The target is a type II secretion system protein GspE N-terminal domain-containing protein from Spirochaetota.

Target sequence, possibly a single domain: MEELESEERIGQFLVKIGAVTQAQVEEILRIQDSRSDALFGIIAIEKGYINDEALKRYLDAKSRRGGGSEP

Starting nanobody, numbered sequentially along the chain: QVQLQESGGGLVQAGGSLRLSCAASERDFGYYSMGWFRQGPGKEREFAAAINYNGGKTYYADSVKGRFTISRDNDKNTVYLQMNSLKPDDTAVYYCAARAINLLDGLGDEGQYDYWGQGTQVTVSS

Structure prediction before any mutation:
Amino acid sequence: MEELESEERIGQFLVKIGAVTQAQVEEILRIQDSRSDALFGIIAIEKGYINDEALKRYLDAKSRRGGGSEP
Amino acid sequence: QVQLQESGGGLVQAGGSLRLSCAASERDFGYYSMGWFRQGPGKEREFAAAINYNGGKTYYADSVKGRFTISRDNDKNTVYLQMNSLKPDDTAVYYCAARAINLLDGLGDEGQYDYWGQGTQVTVSS
């Protein structure tokens, strides 16, 4: 399973694992800026750039982050 | 790690109402679909209601349809279960559960939920 680095955001993670390109991250960020309360990962799914599996990989990696041995 | 805490349980007369709340410790709450499950005395835990990540779809067990309403407030990281027209058979421990977004249906399958609260007791007296 992929590890989430300290301070890594969802877009950086998704580029690292090859799920999106940097250009797609920038597009999603522009959309997010224009939509109140829109989450990056939801926009990515709506655009068809990722599926729920890629989002779950991020969430699992995020859940493992935090003090050394936390799951 | 998502931590879930239920509240609002208690003793109520048949025909009465209660509103359960479940607070989540996750800032990205909008990535999760939520469910309520319940376990009555001597029974297996069973599905009651579920709501998808954006609140656009709700699902109910036949035994509670028309009486229970699930809702969510993503600004408060909270999901609610409004229970009306309560019956003694609704007596149970009610559990809040969370799962990451999933394109496959299966919201009534407790095995699909990764995070669970400790439960809140609802007792309906006749």

All structures and binding outcomes described here are computed predictions, and none has been measured experimentally.

## Mutant 1: Ala100 to Val

Ala100, in the binder's CDR3, rests against target Lys56. Predicted affinity following its change to Val turns out higher. Valine keeps that contact and also reaches target Leu55 and Leu59, so its branched side chain probably covers more of a hydrophobic helix face. Elsewhere, binder Asp28 meets target Leu59, binder Tyr53 gains a hydrogen bond to target Glu46, and binder Ile101 shifts from target Leu55 to Ile42, while binder Glu26 loses its salt bridge to target Lys62. This mutant becomes the running best.

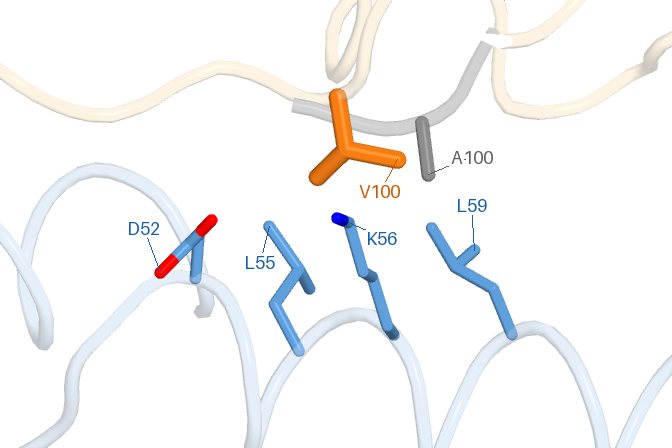
Ala100 to Val beside target Asp52, Leu55, Lys56 and Leu59, with the old side chain gray, the new one orange and target residues blue. Dashes in these pictures mark polar contacts in a single prediction; the text follows the consensus of the predictions, so the two can differ.

## Mutant 2: Gly30 to Leu and Tyr53 to Thr

Binder Gly30 in CDR1 grazes target Leu39 and Ile42, while Tyr53 in CDR2 lies against target Ile42 and hydrogen-bonds to Glu46. If they change to Leu and Thr respectively, affinity is expected to decrease sharply. No reliable binding arrangement emerges. Crowding by the leucine and loss of the tyrosine's contacts are both plausible causes, but they cannot be separated.

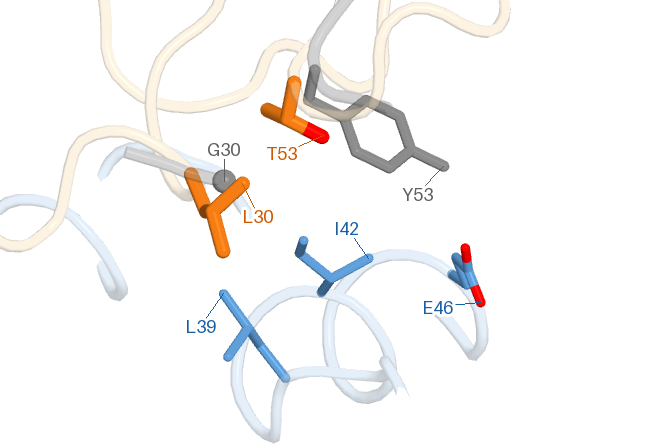
Gly30 to Leu and Tyr53 to Thr, with target Leu39, Ile42 and Glu46.

## Mutant 3: Ile101 to Ala and Leu104 to Asp

Two CDR3 residues change together: Ile101, which contacts target Ile42, becomes Ala, and Leu104, which has no lasting target contact, becomes Asp. The predicted effect on affinity is beneficial. The alanine only brushes target Ile42, Ile45, Asp52 and Leu55, and the aspartate finds no consistent partner. A smaller residue may seat the loop more comfortably, or a charged one may suit a position outside the interface, so neither change can take the credit alone. Both join Val100 in the running best.

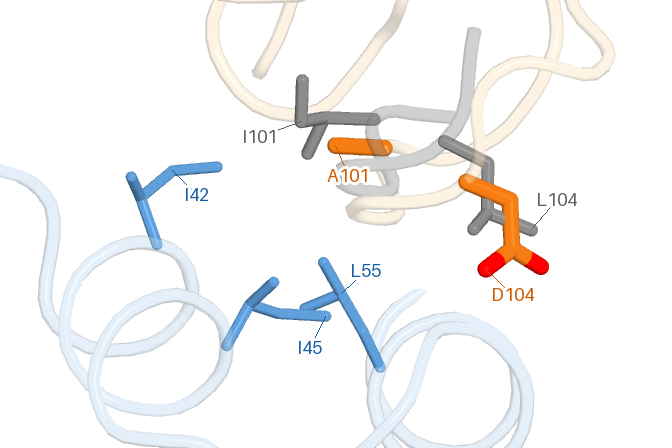
Ile101 to Ala and Leu104 to Asp, with target Ile42, Ile45 and Leu55.

## Mutant 4: Ala101 to Leu

Binder Ala101 now sits in light contact with target Ile42, Ile45, Asp52 and Leu55. Modelled affinity after its change to Leu turns out lower. Leucine presses more closely on target Ile45, Asp52 and Leu55, but binder Asp28, Asn102 and Leu103 lose their respective contacts with target Leu59, Asp52 and Ile45. The larger side chain appears to gain its own packing by displacing other parts of the binder.

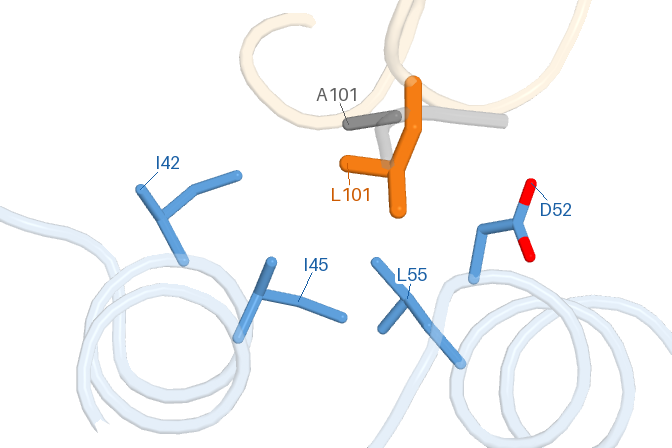
Ala101 to Leu, with target Ile42, Ile45, Asp52 and Leu55.

## Mutant 5: Tyr53 to Arg

Binder Tyr53 combines packing against target Ile42 with a hydrogen bond to Glu46. In the event of a change to Arg, affinity is predicted to fall steeply. Arginine still touches target Ile42 but forms neither a hydrogen bond nor a salt bridge with Glu46. An opposite charge nearby is apparently no substitute for a rigid ring that holds a hydroxyl in position.

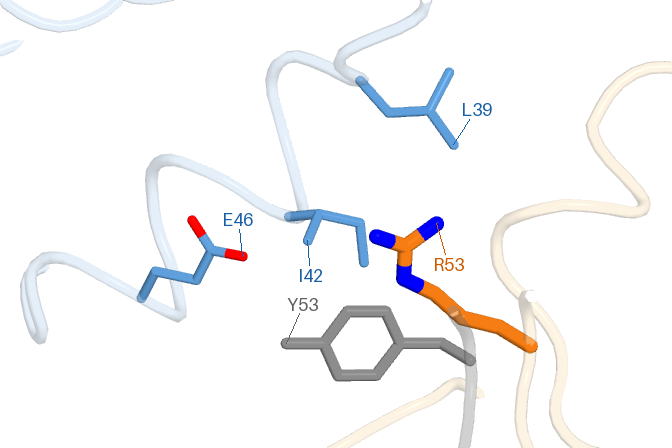
Tyr53 to Arg, with target Leu39, Ile42 and Glu46.

## Mutant 6: Tyr31 to Ile

Binder Tyr31 in CDR1 nestles among target Leu39, Gly41, Ile42, Leu55 and Leu59 and hydrogen-bonds to the Gly41 backbone. The computed effect of changing it to Ile is strongly detrimental. Isoleucine retains target Leu39, Ile42 and Leu59 but misses Gly41 and Leu55. Binder Asp28 and Tyr32 also part from target Leu59, and binder Gln1 loses a backbone hydrogen bond with target Ser63. Hydrophobicity alone seems insufficient without tyrosine's reach and polar tip.

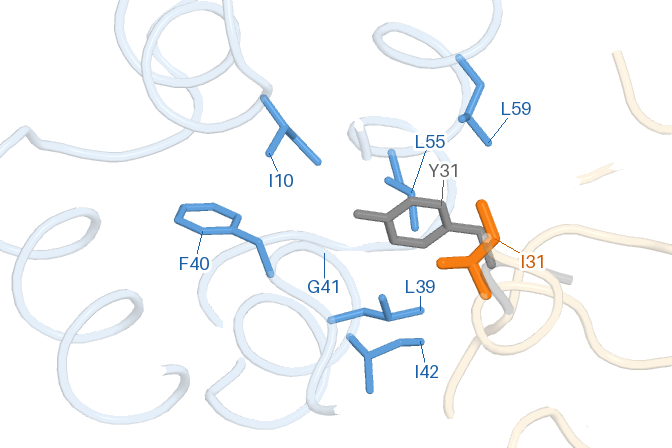
Tyr31 to Ile, with target residues including Leu39, Gly41, Ile42, Leu55 and Leu59.

## Mutant 7: Arg27 to Tyr and Tyr32 to Phe

In the binder's CDR1, Arg27 skims target Gly66 and Tyr32 leans on target Leu59. Predicted affinity following their changes to Tyr and Phe turns out essentially unchanged. The new Tyr27 lies along target Gly67 and Gly68, while Phe32 preserves the contact with Leu59. Unless the effects cancel, this suggests that the hydroxyl at position 32 is dispensable and that the target's glycine-rich tail offers little. Neither change is carried forward.

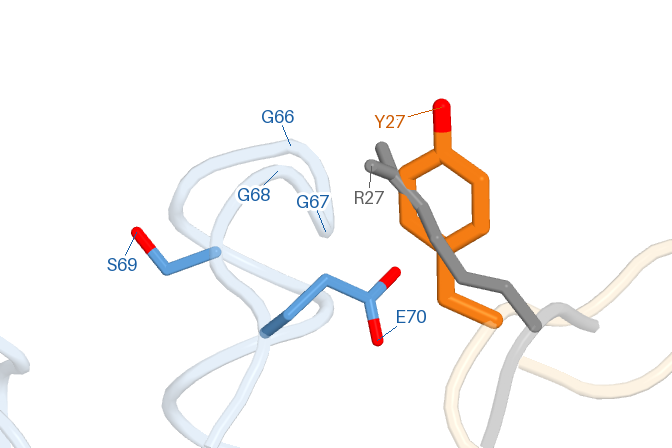
Arg27 to Tyr, with the target segment from Gly66 to Glu70.

## Mutant 8: Val100 to His

Binder Val100 fits against target Asp52, Leu55, Lys56 and Leu59 in the running best. With His in its place, affinity is expected to decrease greatly. Histidine hydrogen-bonds to the side chain and backbone of target Asp52 and still meets Lys56, but it gives up both leucines, and binder Asp28 also loses target Leu59. The new polar bonds probably fail to repay the lost hydrophobic packing.

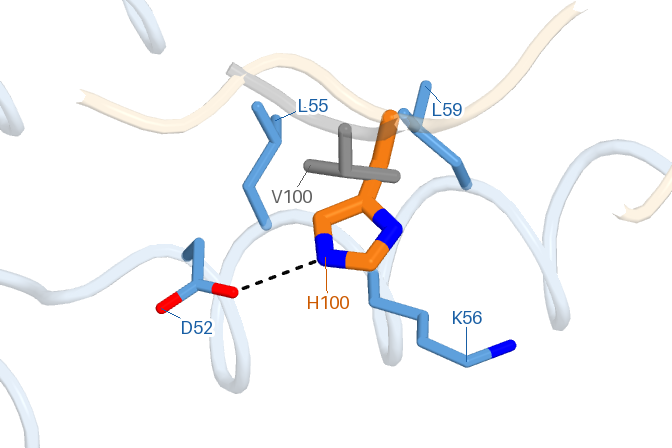
Val100 to His, with target Asp52, Leu55, Lys56 and Leu59.

## Mutant 9: Tyr115 to Ala

Binder Tyr115, at the end of CDR3, makes only glancing contact with target Lys56 and Asp60. No appreciable effect on affinity is expected from its change to Ala. Alanine has no persistent contact with the target, which suggests that the ring contributes little at this edge of the interface. The running best keeps Tyr115.

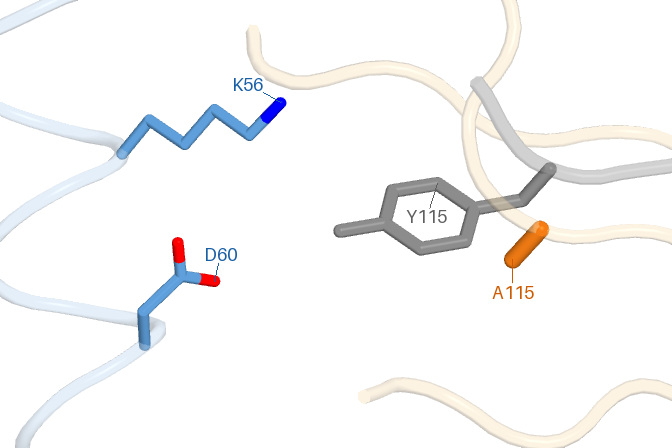
Tyr115 to Ala, with target Lys56 and Asp60.

## Mutant 10: Tyr31 to Phe

Changing binder Tyr31 to Phe removes only the hydroxyl, which bonds to the backbone of target Gly41. Computed affinity turns out lower. The ring still contacts target Leu39, Gly41, Ile42, Leu55 and Leu59, so the missing hydrogen bond is the likely cause. The penalty is milder than with isoleucine, implying that ring and hydroxyl each contribute.

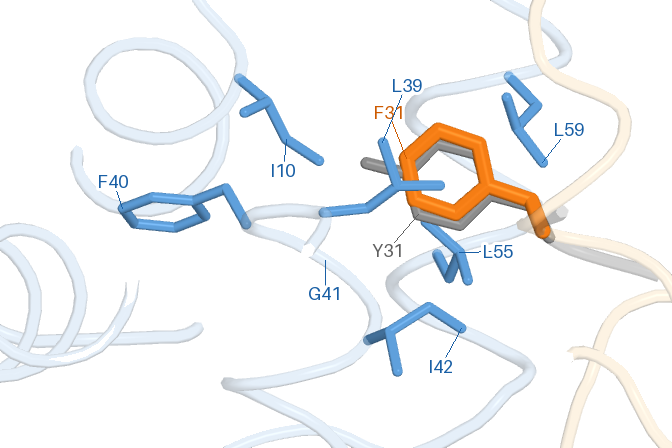
Tyr31 to Phe, with target residues including Leu39, Gly41, Ile42, Leu55 and Leu59.

## Mutant 11: Ala101 to Gly

Binder Ala101 lies just within reach of target Ile42, Ile45, Asp52 and Leu55. If it becomes Gly, affinity is predicted to decrease. Glycine keeps only a faint contact with target Asp52, and binder Asn102 and Leu103 come away from target Asp52 and Ile45. Binder framework residue Asp75 also approaches the like-charged target Asp37. Glycine may leave the loop too flexible, whereas alanine could steady it without the crowding of leucine.

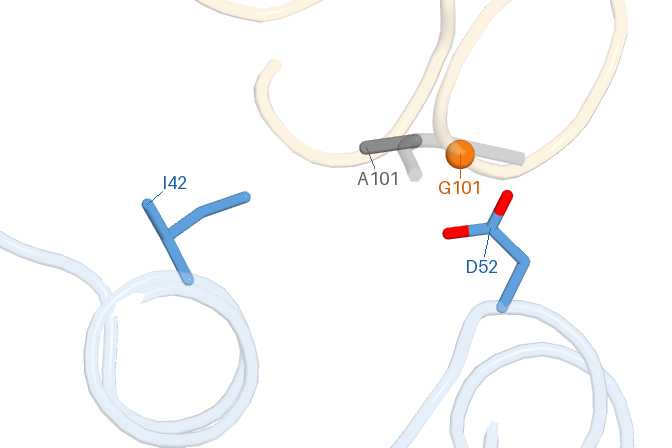
Ala101 to Gly, with target Ile42 and Asp52.

## Mutant 12: Tyr53 to Glu

Binder Tyr53, the partner of target Ile42 and Glu46, changes to Glu. The modelled effect on affinity is detrimental. Contact with target Ile42 survives, but the hydrogen bond to Glu46 does not. Since arginine fares worse still, charge repulsion is a poor general explanation, and loss of the ring and its hydrogen bond fits both mutants better. The contacts do not explain the difference between them.

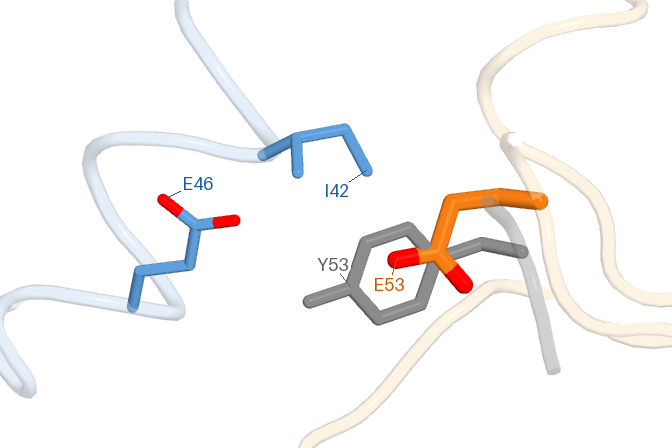
Tyr53 to Glu, with target Ile42 and Glu46.

## Mutant 13: Tyr31 to Met and Tyr53 to Phe

Binder Tyr31 and Tyr53 both touch target Ile42 and hydrogen-bond to target Gly41 and Glu46 respectively. Predicted affinity following their changes to Met and Phe turns out far lower. The binder cannot be placed on the target with confidence. Neither replacement carries a hydroxyl, so the loss of both bonds and of the ring at position 31 is a plausible cause, although each change's share is unknown.

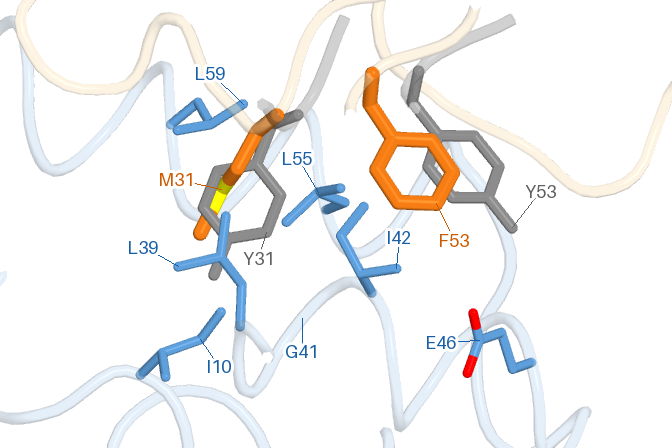
Tyr31 to Met and Tyr53 to Phe, with target residues including Gly41, Ile42, Glu46 and Leu55.

## Mutant 14: Tyr32 to Asp

Binder Tyr32 rests on target Leu59. In the event of a change to Asp, affinity is expected to drop markedly. The resulting complex is too uncertain for contacts to be assigned. A short, charged side chain is probably a poor cover for leucine, which agrees with the tolerance of phenylalanine here in mutant 7.

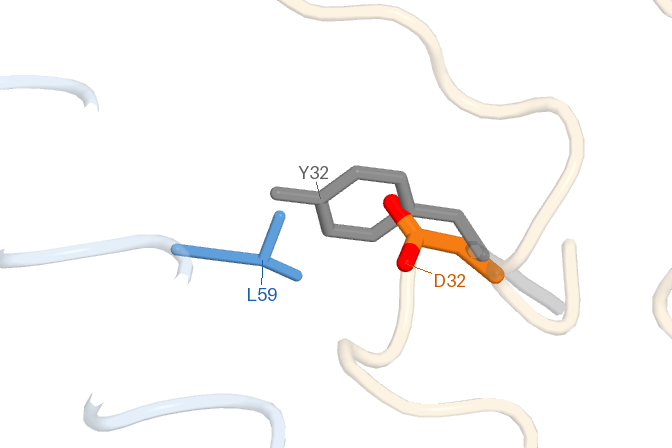
Tyr32 to Asp, overlaid on the earlier design's pose, with target Leu59.

## Mutant 15: Tyr31 to Arg

Binder Tyr31, set among the target's hydrophobic side chains around Gly41, changes to Arg. The predicted effect on affinity is severely detrimental, and no dependable model of the complex results. Arginine is long and can donate hydrogen bonds, but burying its charge among leucines and isoleucine is likely to be costly.

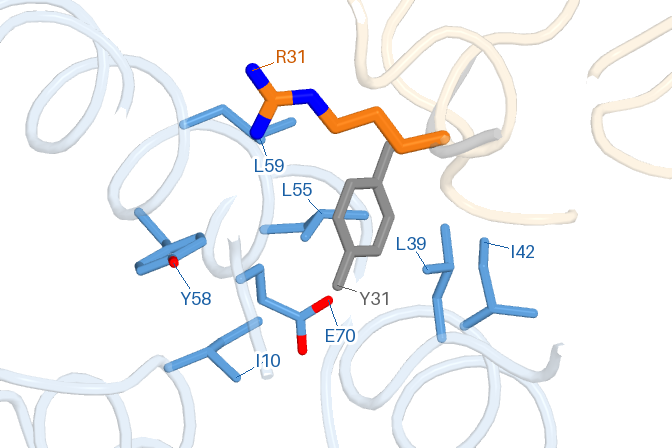
Tyr31 to Arg, overlaid on the earlier design's pose, with target residues including Leu39, Ile42, Leu55 and Leu59.

## Mutant 16: Asn102 to Gly and Leu103 to Ala

In CDR3, binder Asn102 contacts target Asp52 and binder Leu103 contacts target Ile45. Modelled affinity after their changes to Gly and Ala turns out about the same. The glycine only grazes target Ile45 and Asp52, and the alanine has no stable contact. The original contacts may be of modest value, or the two changes may offset each other. Neither is retained.

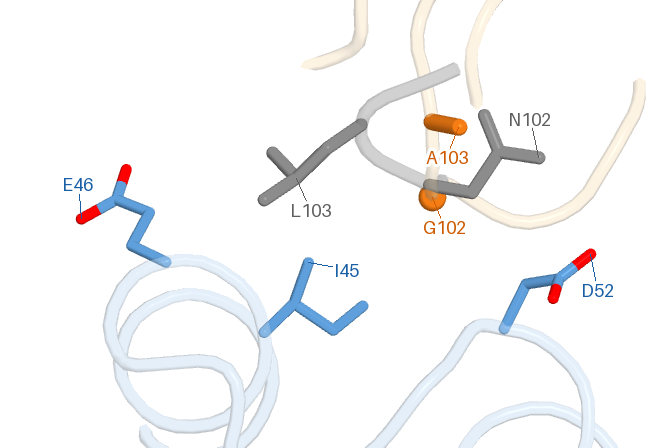
Asn102 to Gly and Leu103 to Ala, with target Ile45, Glu46 and Asp52.

## Mutant 17: Asn102 to Ser

Binder Asn102, lying against target Asp52, now changes alone. With Ser in its place, affinity is predicted to increase. Serine touches the same aspartate, so the contacts do not explain the gain, although a smaller polar residue may fit more easily there. Ser102 joins Val100, Ala101 and Asp104 in the running best.

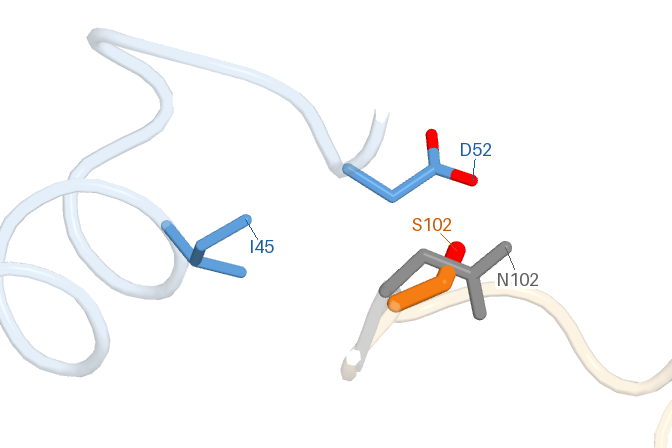
Asn102 to Ser, with target Ile45 and Asp52.

## Mutant 18: Arg99 to Asn and Ser102 to Leu

Both of these CDR3 residues engage target Asp52, Arg99 through a salt bridge and Ser102 through packing. The computed effect of changing them to Asn and Leu is strongly detrimental. The mutant has no well-defined position on the target. Removing a complementary charge and placing a bulky nonpolar group beside the aspartate could each be harmful, and the pair does not distinguish them.

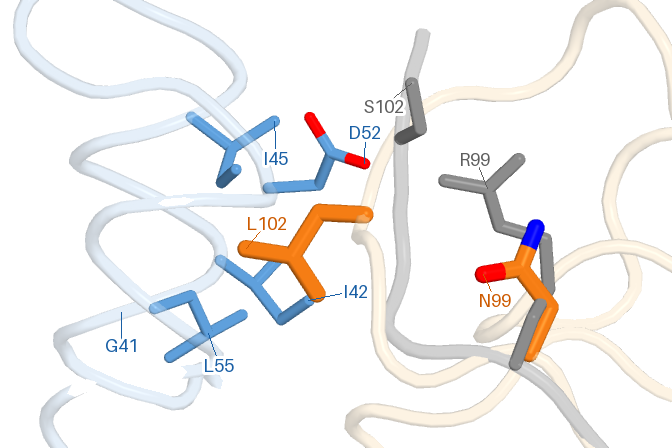
Arg99 to Asn and Ser102 to Leu, overlaid on the earlier design's pose, with target residues including Ile45, Asp52 and Leu55.

## Mutant 19: Ala101 to Lys

Binder Ala101 lightly touches target Ile42, Ile45 and Asp52 in the running best. Predicted affinity following its change to Lys turns out much lower. Lysine settles against target Ile42 and binder Asp114 against target Lys56, but binder Tyr53 loses its hydrogen bond to target Glu46 and binder Leu103 leaves target Ile45. As with leucine, added bulk seems to disturb surrounding contacts, and a charge beside hydrophobic residues may add to the cost.

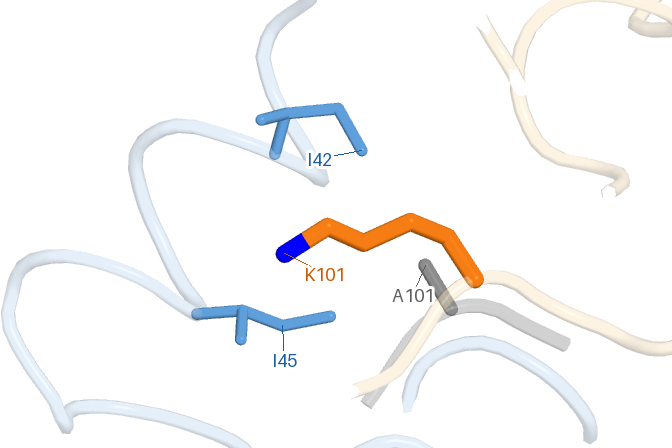
Ala101 to Lys, with target Ile42 and Ile45.

## The resulting design and the target's preferences

The best design overall is mutant 17, which carries Ala100 to Val, Ile101 to Ala, Asn102 to Ser and Leu104 to Asp. It is predicted to bind far better than the starting nanobody, with moderate confidence in the modelled interface.

Final sequence: QVQLQESGGGLVQAGGSLRLSCAASERDFGYYSMGWFRQGPGKEREFAAAINYNGGKTYYADSVKGRFTISRDNDKNTVYLQMNSLKPDDTAVYYCAARVASLDDGLGDEGQYDYWGQGTQVTVSS

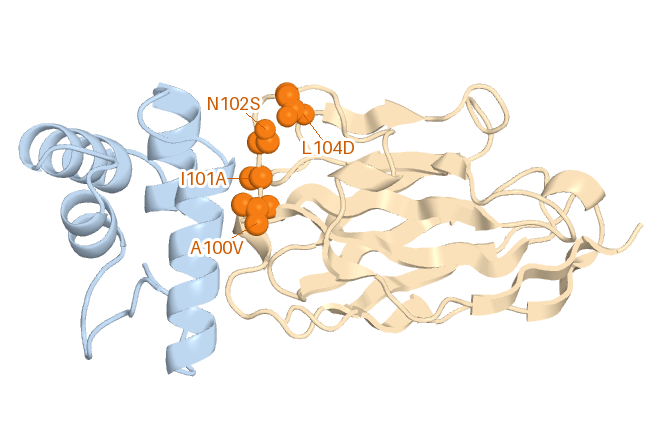
The final complex, with the target pale blue, the binder pale orange and side chains that differ from the start as orange spheres.

The predictions favor a binder that covers the hydrophobic surface formed by target Leu39, Ile42, Leu55 and Leu59 while meeting the polar groups around it. Binder Tyr31 is central, with its ring on that surface and its hydroxyl bonded to the backbone of target Gly41. Tyrosine is also preferred at binder position 53, where it spans target Ile42 and Glu46. An aromatic ring at binder position 32 covers target Leu59, and a compact hydrophobic valine at position 100 reaches both Leu55 and Leu59.

Near target Asp52, the favored binder has alanine at 101, a small polar serine at 102 and a salt bridge from Arg99, although that arginine's contribution is not isolated. Binder positions 27, 103 and 115 appear more permissive, and the separate value of Asp104 is unknown. The predictions argue against replacing either hydrogen-bonding tyrosine, introducing charge against the hydrophobic surface, trading the packing at position 100 for polar bonds, and placing either a bulky residue or glycine at position 101.